Edits to a nanobody modelled against a TRASH domain-containing protein

The target was a TRASH domain-containing protein from Lachnospiraceae, possibly a single domain of it. The site was a largely helical surface with adjoining loops, mixing hydrophobic and charged side chains. All structures and outcomes described here were computed, not measured, and may not reflect real binding.

Target sequence: MKEAHCKHCGKRIYNDEIALNIKIFGKQVGYIRCYDCLSEFLGCKSDKLRKTSLFYKNTGCSIFQVKYTYEGEPNE

Starting nanobody sequence: EVQLVESGGGVVQPGGSLRLSCVASRIISTLDAMAWYRQTPGNQRDWLATIGTKGRTLYADSVKGRFTVSRDNAKNTVYLQMNSLRPEDTALYYCRDILDDYWGQGTLVTVSS

Here is the predicted structure of the unmutated complex.
Amino acid sequence: MKEAHCKHCGKRIYNDEIALNIKIFGKQVGYIRCYDCLSEFLGCKSDKLRKTSLFYKNTGCSIFQVKYTYEGEPNE
Amino acid sequence: EVQLVESGGGVVQPGGSLRLSCVASRIISTLDAMAWYRQTPGNQRDWLATIGTKGRTLYADSVKGRFTVSRDNAKNTVYLQMNSLRPEDTALYYCRDILDDYWGQGTLVTVSS
Repeated sequence: MKEAHCKHCGKRIYNDEIALNIKIFGKQVGYIRCYDCLSEFLGCKSDKLRKTSLFYKNTGCSIFQVKYTYEGEPNE
Repeated sequence: EVQLVESGGGVVQPGGSLRLSCVASRIISTLDAMAWYRQTPGNQRDWLATIGTKGRTLYADSVKGRFTVSRDNAKNTVYLQMNSLRPEDTALYYCRDILDDYWGQGTLVTVSS
């Protein structure tokens, strides 16, 4: 399983970020953004996106139950 | 809390145009990031376009160049301008407040000769 990176800024991203992009844009989204870049694009705070992801995850949204990328230690 | 109502659907010939509106009520401030989706019978809702609070836009490949999303924050309204319509654009069209996951009831667009 490979690391994933934001297409806009290049920083490491994790499963919940990828899931949120898919939830908003669908599986055909070709441009996954991290929370910081996505929040700037949408015009909201990144904390709002993290809370939105948590809401979907906690209510059982299947998109947020999939493993998309390696979730190792930060800065690996 | 937020209530979304779509309007502007109807019957149009192939090659024609329609402008859909999505009006939000029970909102205290500016609309959040909004998106348009459509659904045909027996299928999932397909994402079409997203517009951020500052007007940045993104489109699905299937509608890029034909559809334009816009917003009027003073009216708490988001629009979807649909040009060069095709029979496969026939669907129920929904707007969505994507951050709080509110949906409208949809407006029907039929493209047929």

Residues were numbered sequentially along each chain, not by an antibody scheme. In the starting model, the binder's framework and CDR2 met target Ile24, Phe25 and Phe41 to Gly43, CDR1 touched target Leu42, and CDR3 reached target Lys23, Lys48, Thr52 and Tyr56. Each variant was made from the reference, the best design up to that point, which changed only where stated.

The predicted affinity conferred by T53P/R96I/L99V trailed far behind that of the reference. Binder Thr53 in CDR2 had hydrogen-bonded to the backbone of target Leu42 and Gly43, while Arg96 and Leu99 in CDR3 had engaged target Lys23 and Lys48, respectively. The variant could not be placed reliably. Proline cannot donate a backbone hydrogen bond, but its effect was not isolated.

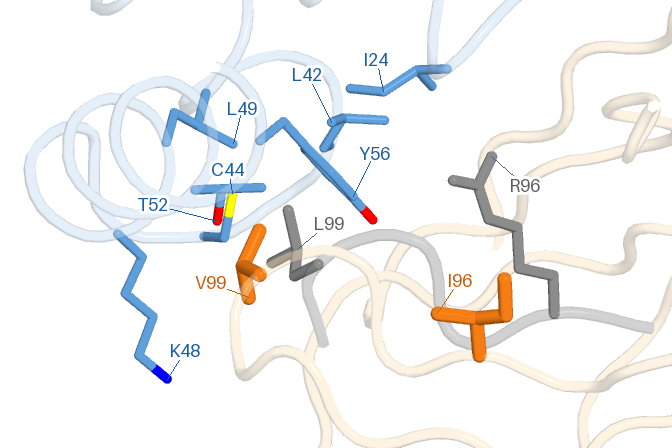
L99V and R96I near target Ile24, Lys48, Thr52 and Tyr56, with old side chains in gray, new ones in orange and target residues in blue. The close-ups each come from a single predicted structure, whose polar contacts are dashed; the text counts only contacts that most of the models share.

In terms of predicted binding, I98V was an improvement, and it became the reference. The smaller CDR3 side chain still rested against target Ile24 and Leu42. Binder Asp32 gained a salt bridge with target Lys48, and binder Leu99 moved from target Cys44 toward Leu49, although some hydrogen bonds were lost. Removing a methyl group may have let the loop settle more closely.

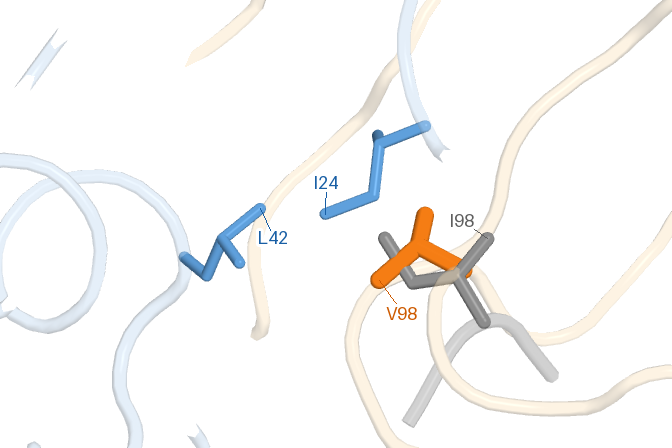
I98V beside target Ile24 and Leu42.

The G52A/D101S mutant was expected to bind about as well as the reference and was not kept. In CDR2, binder Ala52 met target Leu42, which glycine had only grazed. In CDR3, Ser101 retained contact with target Tyr56 but lost the aspartate's salt bridge to target Lys23. Gain and loss may have cancelled.

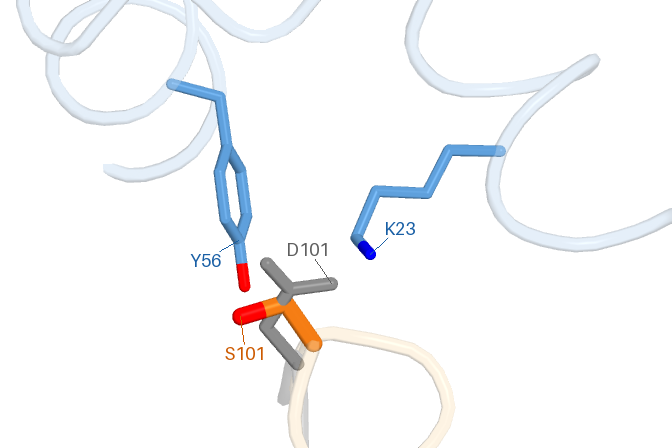
D101S beside target Lys23 and Tyr56.

With K54R/R56K/L58M introduced into CDR2, the predicted verdict was improvement, and all three edits were carried forward. Binder Arg54, replacing a lysine without a stable contact, formed a salt bridge with target Glu40, as did Lys56, which stayed against target Phe41. Binder Met58 added target Tyr31 to the leucine's contacts with Phe25 and Phe41. Charge pairing and a flexible chain among aromatic rings may both have helped.

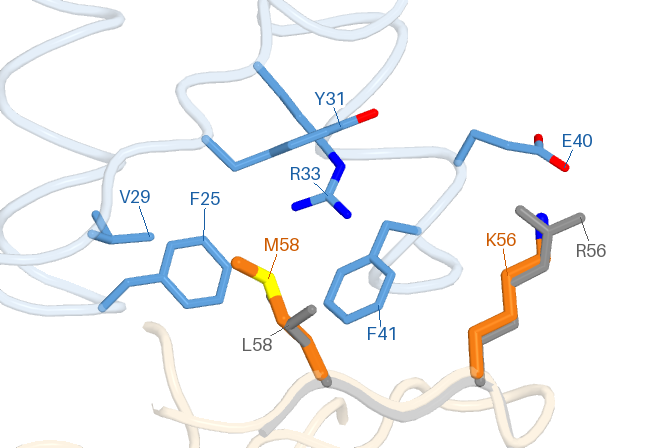
L58M and R56K near target Phe25, Tyr31, Glu40 and Phe41.

Next to the reference, the T53I/M58R variant was predicted to bind worse. Binder Ile53 kept its backbone pairing with target Leu42 but lacked the threonine's hydroxyl and its bonds to the target backbone. Binder Arg58 still lay against target Phe25 and Phe41 and hydrogen-bonded to the backbone of Val29 and Tyr31, apparently without compensating.

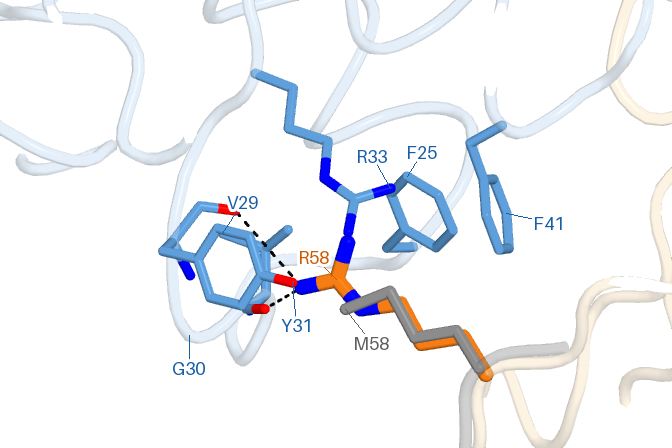
M58R near target Phe25, Val29, Tyr31 and Phe41.

The modelled affinity conferred by R96N/L99F fell short of that of the reference. Binder Asn96 removed a positive charge near target Lys23 but made no lasting contact. Binder Phe99 extended the leucine's contacts to target Leu42 and Cys44, while losing a backbone hydrogen bond to target Tyr56. Broader contact did not give a better prediction.

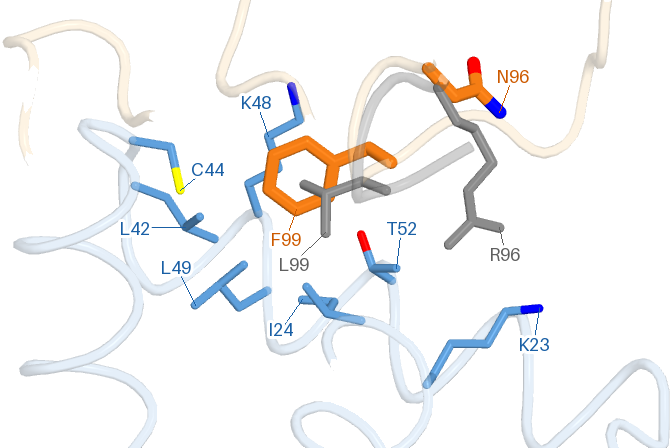
L99F and R96N near target Lys23, Leu42, Cys44 and Leu49.

For predicted binding, A33F/R96Q was a large step backward, and the binder had no dependable placement. Binder Ala33 in CDR1 had sat against target Leu42, where a ring may not fit, although the glutamine, replacing the arginine near target Lys23, could also have contributed.

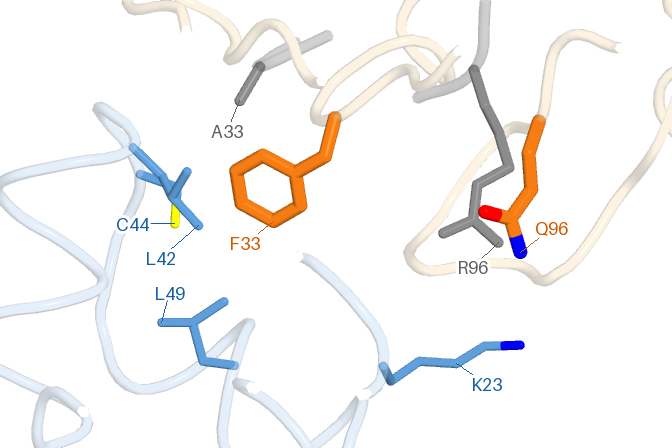
A33F and R96Q near target Lys23, Leu42 and Cys44.

The G52E mutant was expected to bind far less avidly than the reference. The glutamate pressed against target Leu42 and Gly43, and neighboring binder Thr53 lost its hydrogen bonds to Leu42. The longer, charged side chain probably pushed CDR2 off the target backbone.

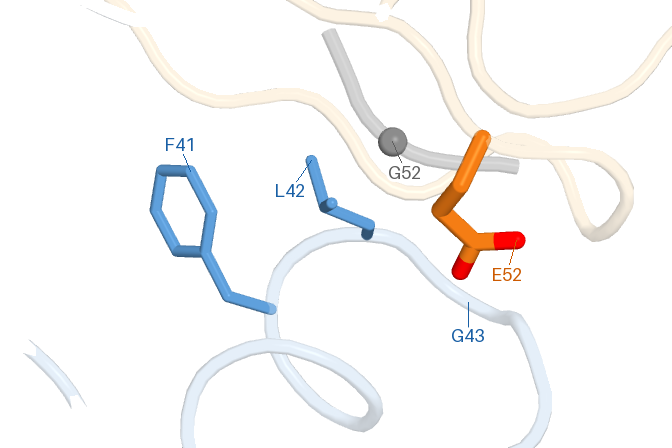
G52E beside target Phe41, Leu42 and Gly43.

With T53S/K56R/T57P introduced, the computed verdict was severe impairment. Binder Ser53 kept some backbone bonding but no longer nestled against target Gly43, and Arg56 lacked the lysine's salt bridge to target Glu40. Binder Pro57, like the threonine, only brushed target Phe41. Contacts also lapsed in CDR3, suggesting a wider loosening.

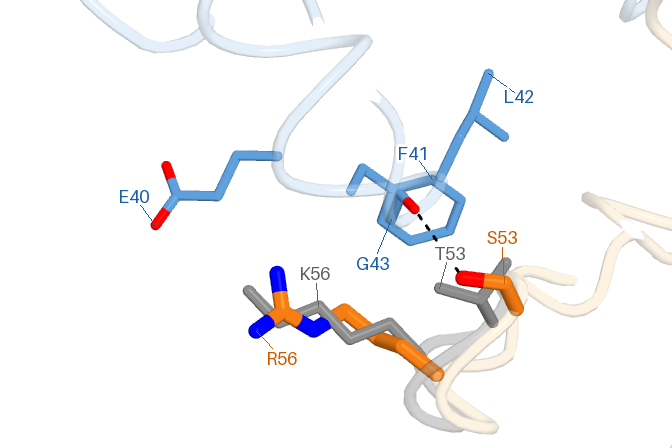
T53S and K56R near target Glu40, Phe41, Leu42 and Gly43.

Beside the reference, the G52W/V98L/D101V variant was predicted to bind much worse, and no reliable complex emerged. The edits enlarged the binder side chains facing target Leu42 and Ile24 and removed the charge paired with target Lys23. Crowding by tryptophan was plausible, given the glutamate result, but was not tested alone.

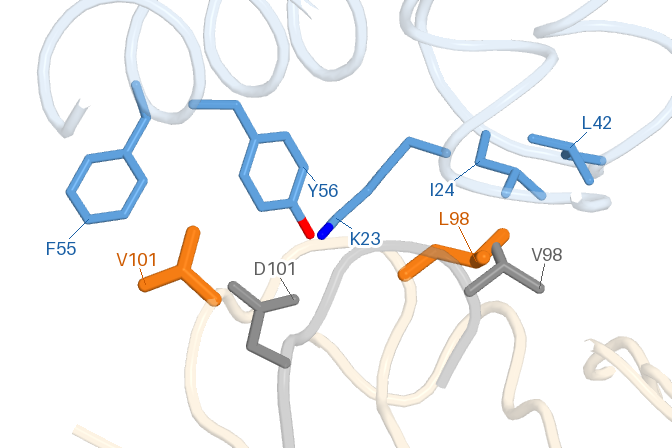
D101V and V98L near target Lys23, Ile24, Leu42 and Tyr56.

The expected affinity conferred by G52F/K56R lay far below that of the reference, and the binding arrangement was uncertain. The variant put a ring where binder Gly52 had skimmed target Phe41 and Leu42, and replaced the lysine paired with target Glu40. Since binder Arg56 had been accommodated in earlier models, the ring was the likelier cause.

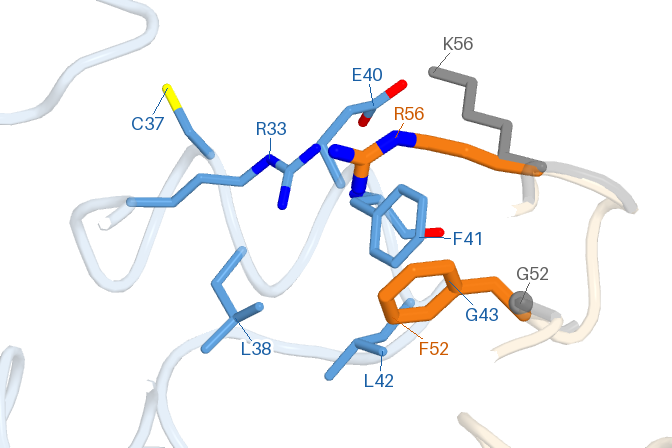
K56R and G52F near target Glu40, Phe41 and Leu42, with the variant laid onto the earlier design's pose.

In terms of modelled binding, A33R/T53A was a step backward. Binder Arg33 kept contact with target Leu42 and reached Cys44, but brought a positive charge near target Lys48, whose salt bridge to binder Asp32 disappeared. Binder Ala53 lost the threonine's hydroxyl bonds to the target backbone. Either change could have been costly.

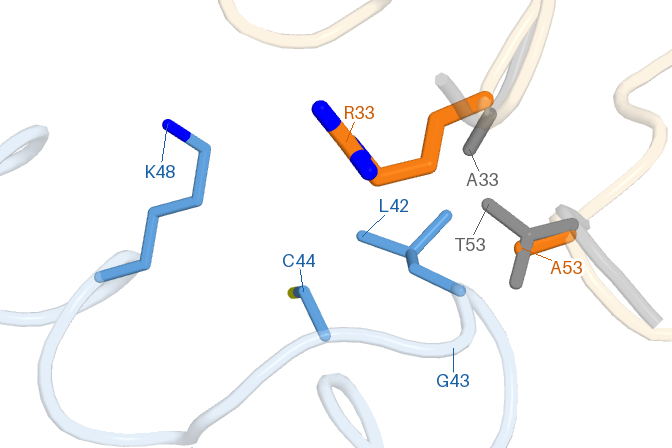
T53A and A33R near target Leu42, Gly43, Cys44 and Lys48.

The G52I mutant was predicted to bind far less avidly than the reference and could not be positioned with confidence. This single uncharged edit suggested that bulk alone was enough to disrupt the close approach of CDR2 to target Phe41 and Leu42.

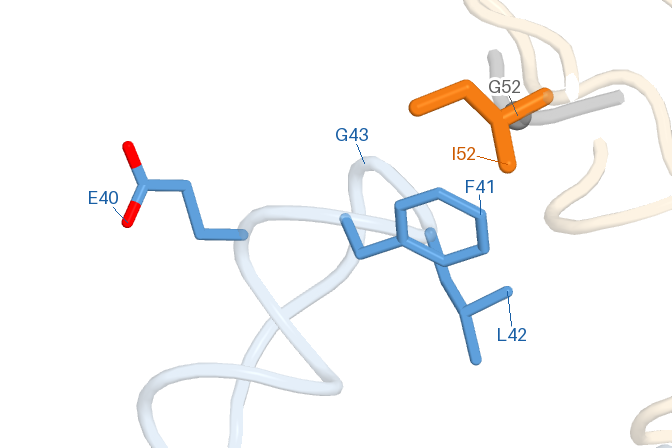
G52I beside target Phe41, Leu42 and Gly43.

With R96H/D101Y introduced, the predicted verdict was marked impairment. Binder His96 only grazed target Lys23, which the arginine had also approached. Binder Tyr101 lay against target Phe55 and Tyr56 but gave up the salt bridge to Lys23. Binder Lys56 also lost its pairing with target Glu40, so the added aromatic contact may have shifted the whole binder.

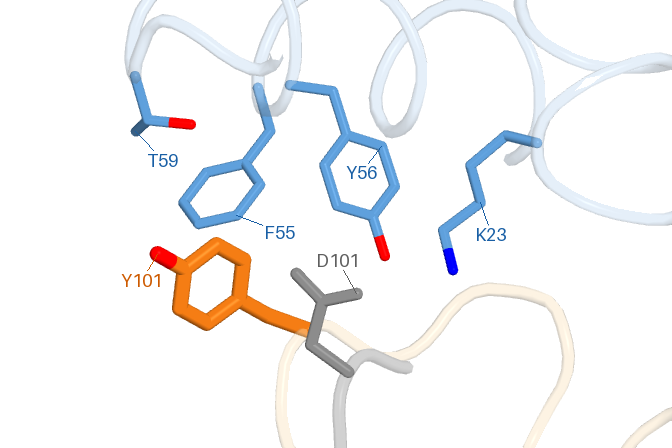
D101Y near target Lys23, Phe55 and Tyr56.

Next to the reference, the L99A variant was expected to bind far worse, and its placement was unresolved. Binder Leu99 had filled the space beside target Lys48, Leu49 and Thr52. A methyl group could hardly span it, implying that the leucine anchored CDR3.

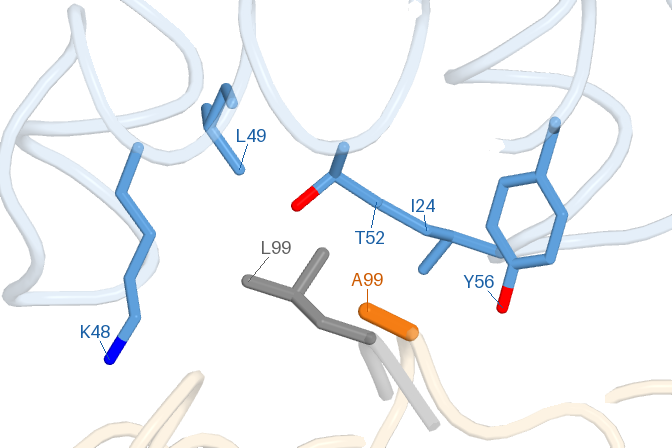
L99A near target Lys48, Leu49, Thr52 and Tyr56.

The computed affinity conferred by R54K/K56L/V98F trailed far behind that of the reference. Neither Lys54 nor Leu56 of the binder kept a salt bridge to target Glu40, although the leucine still met target Phe41. Binder Phe98 added target Leu49 to the valine's contacts with Ile24 and Leu42. Lost charge pairing and added bulk could not be separated.

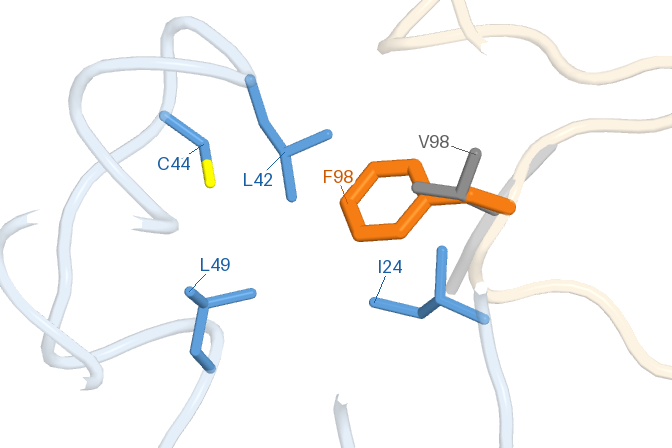
V98F near target Ile24, Leu42 and Leu49.

For predicted binding, D32N/R96A was an improvement, and both edits were kept. Binder Asn32 gave up the salt bridge to target Lys48, and Ala96 removed the positive charge near target Lys23; neither held a stable contact. Binder Val98 moved from target Leu42 to Lys23 and Tyr56, gaining a backbone hydrogen bond to the latter. Alanine may have made room for this shift. Charge relief alone was a weak explanation, because variants with larger neutral residues there had fared worse, though always alongside other edits.

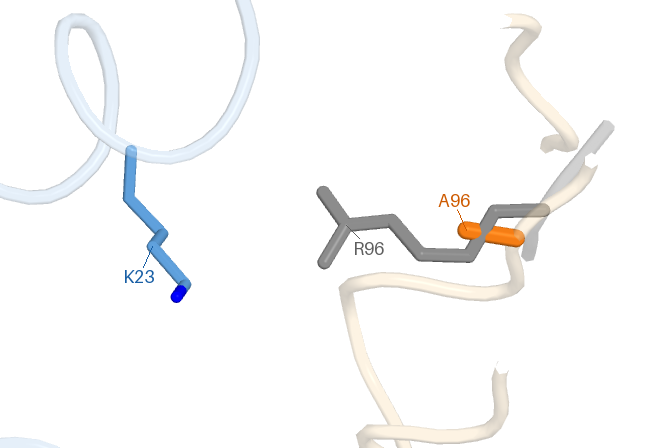
R96A beside target Lys23.

The best design overall carried D32N/K54R/R56K/L58M/R96A/I98V. It had a confidently modelled interface and was predicted to bind far better than the starting nanobody, although the salt bridges to target Glu40 were no longer evident.

Final nanobody sequence: EVQLVESGGGVVQPGGSLRLSCVASRIISTLNAMAWYRQTPGNQRDWLATIGTRGKTMYADSVKGRFTVSRDNAKNTVYLQMNSLRPEDTALYYCADVLDDYWGQGTLVTVSS

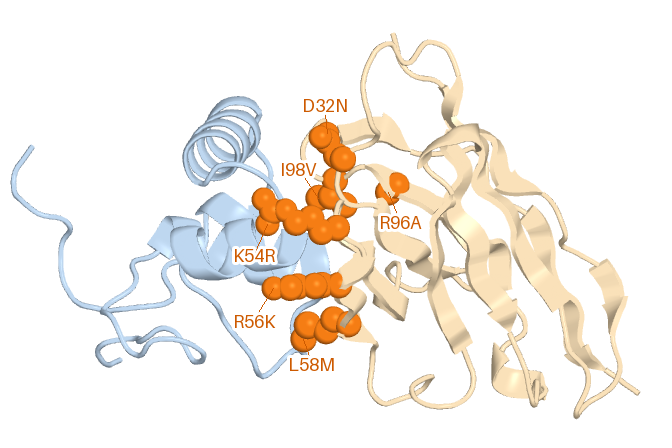
The final complex, with the target in pale blue, the binder in pale orange and side chains that differ from the start as orange spheres.

The predictions favored close-fitting hydrophobic coverage of target Ile24, Phe25, Phe41, Leu42 and Leu49. On the binder, this meant valine at position 98, leucine at 99, alanine at 33 and methionine at 58, supported by the unedited Tyr37, Trp47 and Thr50. Binder Thr53 held the backbone of target Leu42 and Gly43, while Asp100 and Asp101 met target Lys48 and Tyr56, respectively. Binder Arg54, Lys56, Asn32 and Ala96 were favored as parts of combined edits, with their individual contributions unresolved.

The clearest changes to avoid were a side chain larger than alanine at binder position 52 and shortening Leu99 to alanine. Variants that replaced binder Thr53 or enlarged position 33 or 98 also had poorer predicted binding, although other edits always accompanied these. Overall, the models favored compact side chains that let the loops lie close to the target over bulky ones that reached more of it.